The target is a rhodanese domain-containing protein from Entamoeba. Its binding site spans helices, strands and loops, with hydrophobic side chains among polar and charged ones.

Target sequence, possibly one domain of the protein: MSCMSIIPSRLDYINCKDVVELITSNSNKKRFIIIDVRGNDVGDLVIHTAINIPSPNFKETATSLASIYKDYDLIIIHCMMSQTRGPTCAMILNECFKKEKYKESHVQIRILRGGFERFYSEYGERRELFDVVH

Starting binder, a 121-residue nanobody: DVQLVESGGGLVQAGGSLRLSCAASGFIYDTDLMYWGRQAPGKGREWVSFIGGPGGTTAYASSVKGRFTISRDNAKNTLYLQMNNLKPEDTALYYCAKIGFSPGGRPYQSWGQGTQVTVSS

Numbering is sequential along each chain and follows no antibody scheme. All structures and binding effects described here are computed, not measured.

## Threonine in place of Pro107

The binder's Pro107, in CDR3, rests against target Ile23, Phe32 and Thr49, and its backbone hydrogen-bonds to His48. According to the prediction, threonine makes the binder much worse at holding the target. No reliable binding geometry emerges, but the mutation may cost both the ring's nonpolar fit and its restraint on the loop.

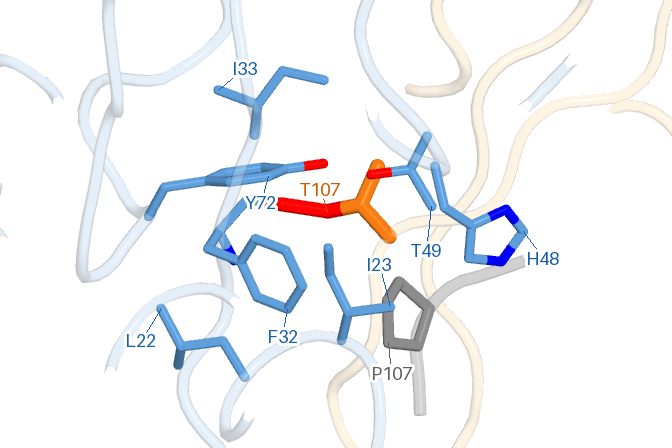
Threonine (orange) in place of Pro107 (gray), with target residues including Ile23, Phe32 and Thr49 in blue. In every panel, a dashed line is a polar contact in that particular model; the text follows the consensus of the predictions, so the two can differ.

## Tryptophan in place of Pro107

Tryptophan replaces the same proline, beside target Ile23, Phe32 and Thr49. All told, this variant is predicted to bind far more weakly than the current lead, still the starting design. Its contacts are uncertain, though the result suggests that hydrophobic bulk cannot substitute for proline's shape.

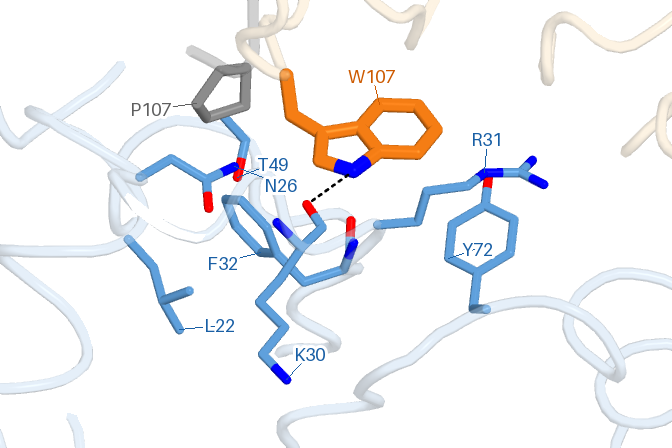
Tryptophan in place of Pro107, near target Asn26, Phe32 and Thr49.

## Methionine in place of Phe101

Phe101 in CDR3 lies against target Arg31 and Phe32. Modelled binding by the methionine variant trails that of the current lead. Methionine only grazes target Asn26 and Lys30, so a broad, rigid ring probably covers this surface better than a flexible chain.

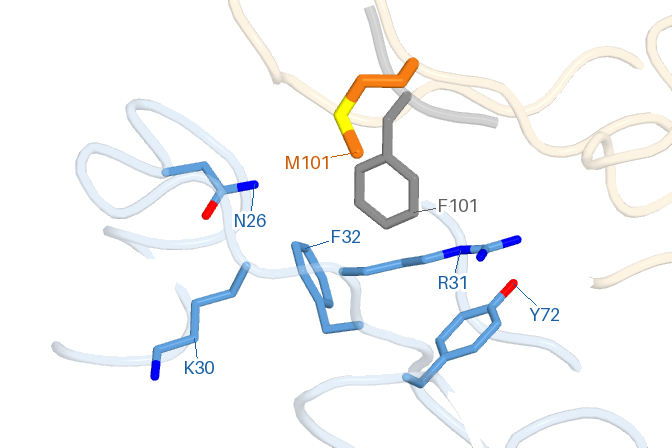
Methionine in place of Phe101, with target Asn26, Lys30, Arg31 and Phe32.

## Histidine in place of Pro107

This mutation puts a polar aromatic ring where proline meets target Ile23, Phe32 and Thr49. If it were made, binding would probably be severely compromised. The variant cannot be placed with confidence, and a need for proline's compact, constrained ring would explain all three substitutions.

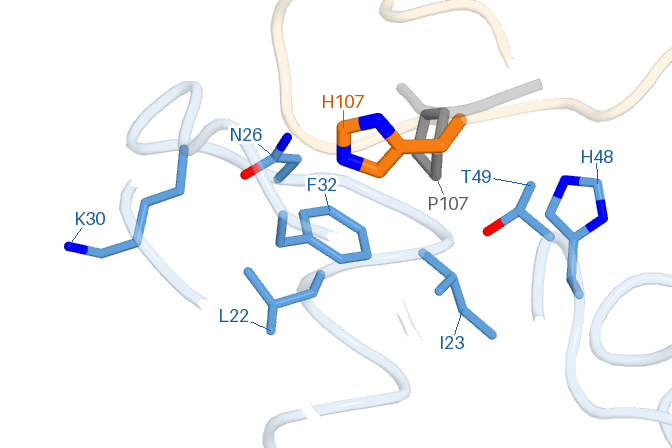
Histidine in place of Pro107, overlaid on the current lead's pose near target Ile23, Phe32 and His48.

## Alanine in place of Gly105

The backbone of Gly105, in CDR3, hydrogen-bonds to target Asn26. With alanine, predicted affinity falls sharply. The binder sits differently, and the alanine loses that bond and merely brushes target Tyr72. The loop may need a conformation or close approach that only glycine allows.

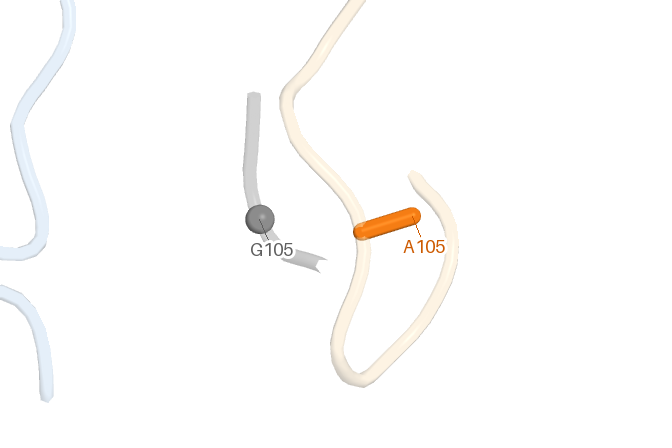
Alanine in place of Gly105, with the earlier binder overlaid on the new pose.

## Tyrosine in place of Ala59

Ala59 in CDR2 makes only glancing contact with target Ser64. According to the prediction, tyrosine leaves the binder much less able to hold the target. There is no dependable structure to interpret, so crowding by the large ring is only a possibility.

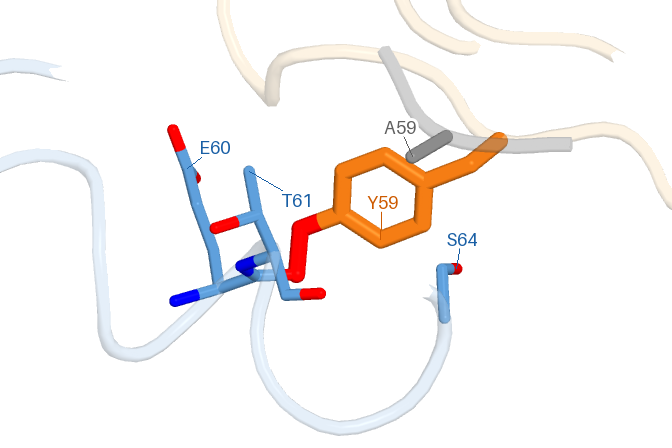
Tyrosine in place of Ala59, near target Glu60, Thr61 and Ser64.

## Threonine in place of Gly105

Threonine adds a branched side chain where the binder's backbone bonds to target Asn26. Overall, this variant is expected to bind far more weakly. Its placement is unresolved, but as with alanine, the loop seems to have little tolerance for a side chain here.

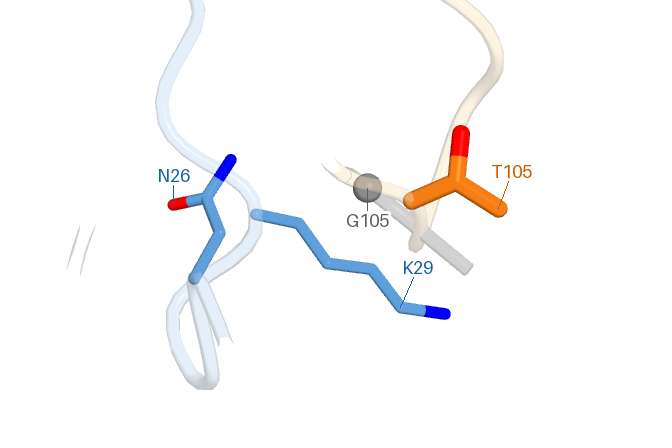
Threonine in place of Gly105, overlaid on the current lead's pose beside target Asn26 and Lys29.

## Arginine in place of Gly52

Gly52 in CDR2 just reaches target Ile68. Computed binding by the arginine variant falls short of the current lead's. Arginine lies against Ile68 and hydrogen-bonds to its backbone, but also brings a positive charge near target Arg31. That repulsion, and the loss of binder Thr58's backbone bond to target Ser64, may outweigh the contacts gained here and elsewhere.

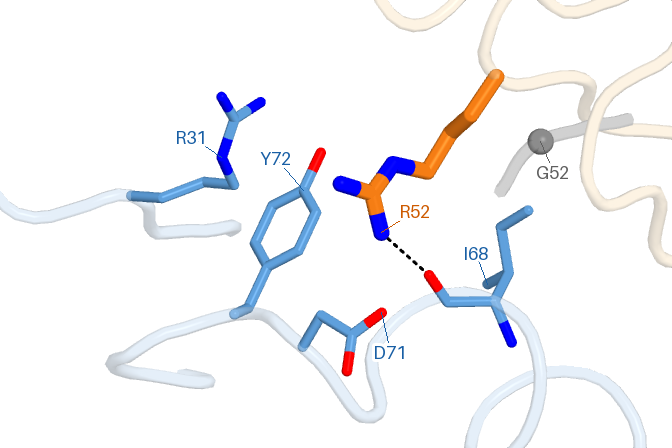
Arginine in place of Gly52, with target Arg31, Ile68, Asp71 and Tyr72.

## Methionine in place of Ile99

Ile99 in CDR3 sits against target Ile33. With methionine there, binding would probably be improved, and this variant becomes the current lead. Methionine keeps the Ile33 contact, while hydrogen bonds from binder Thr58 to target Ser64 and binder Gln109 to target Asp131 disappear. The contacts do not explain the gain, although an unbranched chain may fit more comfortably.

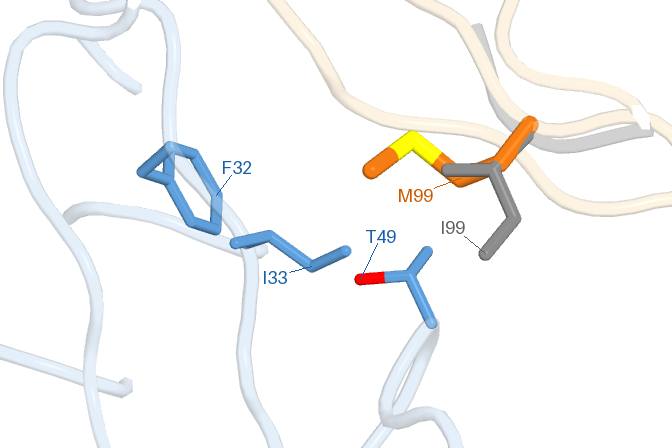
Methionine in place of Ile99, near target Phe32, Ile33 and Thr49.

## Alanine in place of Gly105, alongside Met99

In the new lead, Gly105 still bonds through its backbone to target Asn26. With alanine, modelled affinity drops steeply, and no trustworthy pose is found. The apparent need for glycine persists with Met99 present.

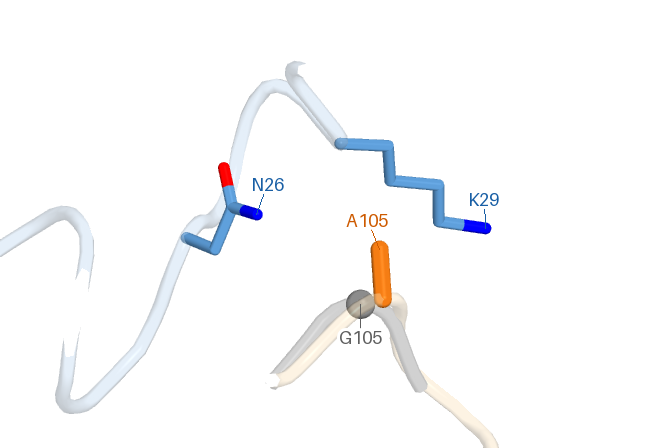
Alanine in place of Gly105, beside target Asn26 and Lys29.

## Isoleucine in place of Gln109

In the current lead, Gln109 of CDR3 touches target Thr49 and hydrogen-bonds to the backbone of Ala50. The prediction is that isoleucine makes the binder far worse at holding the target. It retains the Thr49 contact, but its side chain cannot form the hydrogen bond, which likely accounts for the loss.

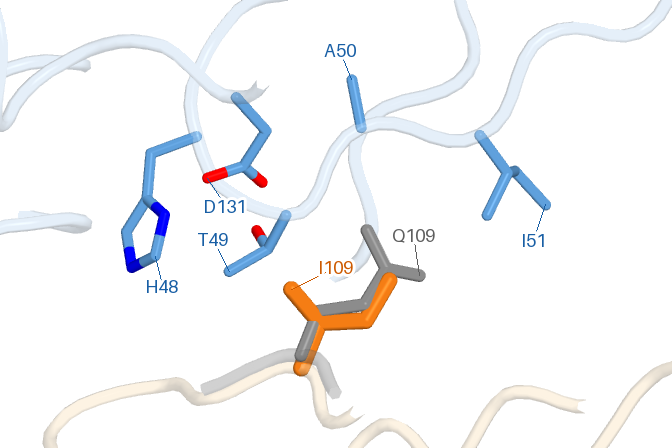
Isoleucine in place of Gln109, with target Thr49, Ala50 and Asp131.

## Tyrosine in place of Phe50

Phe50 in CDR2 presses against target Ile51 and Ile53 in the current lead. All told, the tyrosine variant is predicted to bind much more weakly. The ring keeps Ile51 but loses Ile53, and a restored bond from binder Gln109 to target Asp131 does not compensate. The added hydroxyl is probably costly to bury on this hydrophobic patch.

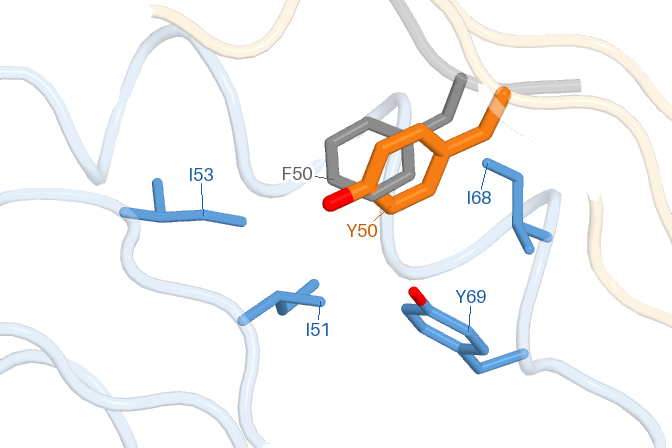
Tyrosine in place of Phe50, among target Ile51, Ile53, Ile68 and Tyr69.

## Arginine in place of Gln109

Arginine replaces the glutamine that contacts target Thr49 and the Ala50 backbone. Predicted binding surpasses that of the current lead, and the mutation is carried forward with Met99. Arginine keeps both interactions and adds a salt bridge to target Asp131, while binder Met99 gains contact with target Ile51. Unlike isoleucine, it offers hydrogen-bond donors and a complementary charge, the likely source of the gain.

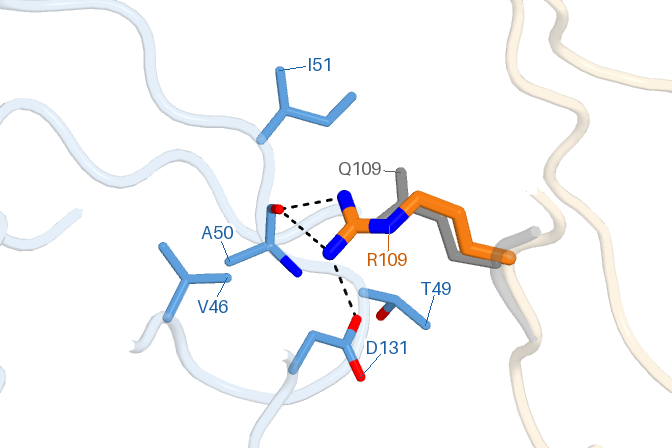
Arginine in place of Gln109, with target Thr49, Ala50 and Asp131.

## Glutamate in place of Gly55

Gly55 in CDR2 has no consistent contact with the target. If glutamate were put there, binding would probably be strengthened, so this variant becomes the current lead. Glu55 and binder Thr57 both gain hydrogen bonds to target Ser67. Other contacts shift: binder Leu33 moves from target Tyr69 to Ile68, and binder Thr31 loses its backbone bond to target Arg31. The new bonds to the helix plausibly outweigh the losses.

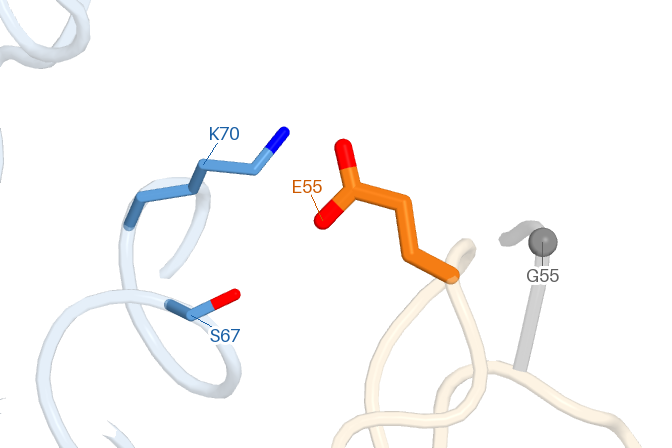
Glutamate in place of Gly55, near target Ser67 and Lys70.

## Aspartate in place of Gly53

Gly53, also in CDR2, lightly touches target Ile68. With aspartate, expected affinity falls. The new side chain finds no steady partner, binder Thr57 loses its contacts with target Ser64 and Ser67, and binder Leu33 leaves Ile68. Although binder Thr31 regains target Arg31, the mutation seems to unsettle CDR2 against the helix.

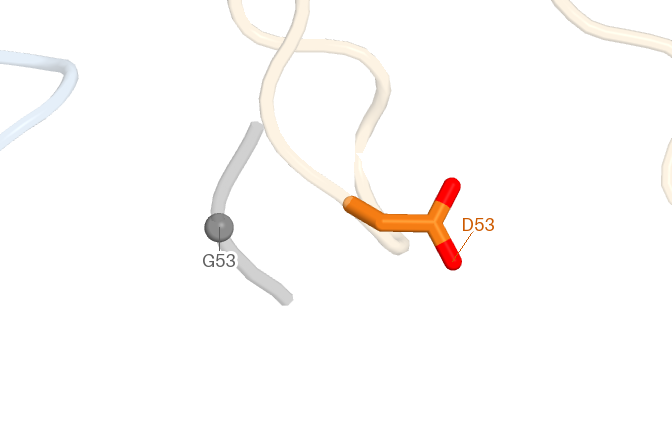
Aspartate in place of Gly53, with the earlier binder overlaid on the new pose.

## The best design and what the target favors

The best design has methionine in place of Ile99, arginine in place of Gln109 and glutamate in place of Gly55. It is predicted to bind far better than the start, with a confidently modelled interface.

Final sequence: DVQLVESGGGLVQAGGSLRLSCAASGFIYDTDLMYWGRQAPGKGREWVSFIGGPEGTTAYASSVKGRFTISRDNAKNTLYLQMNNLKPEDTALYYCAKMGFSPGGRPYRSWGQGTQVTVSS

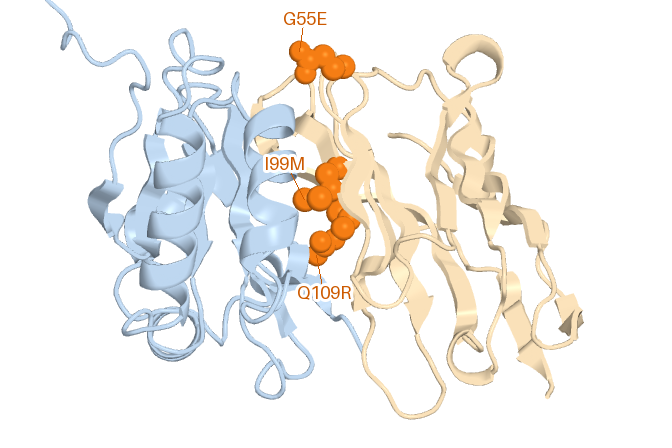
The final complex, with the target pale blue, the binder pale orange, and the Glu55, Met99 and Arg109 side chains as orange spheres.

The predictions favor a binder that covers the target's hydrophobic surface with well-fitted nonpolar groups: phenylalanine at 50 against target Leu65 and Ile68, methionine at 99 against Ile33, and phenylalanine at 101 against Arg31 and Phe32. Binder Tyr35 and Trp47 add packing, though no variant tests them. In CDR3, glycine at 105 and proline at 107 are strongly preferred, probably because they position backbone bonds to target Asn26 and His48.

Polar side chains are favored where they have a partner: arginine at 109 for target Ala50 and Asp131, and glutamate at 55 for target Ser67. The predictions argue against replacing Gly105 or Pro107, and against a hydroxyl on the ring at 50, arginine at 52, aspartate at 53, tyrosine at 59, methionine at 101 or a purely nonpolar side chain at 109.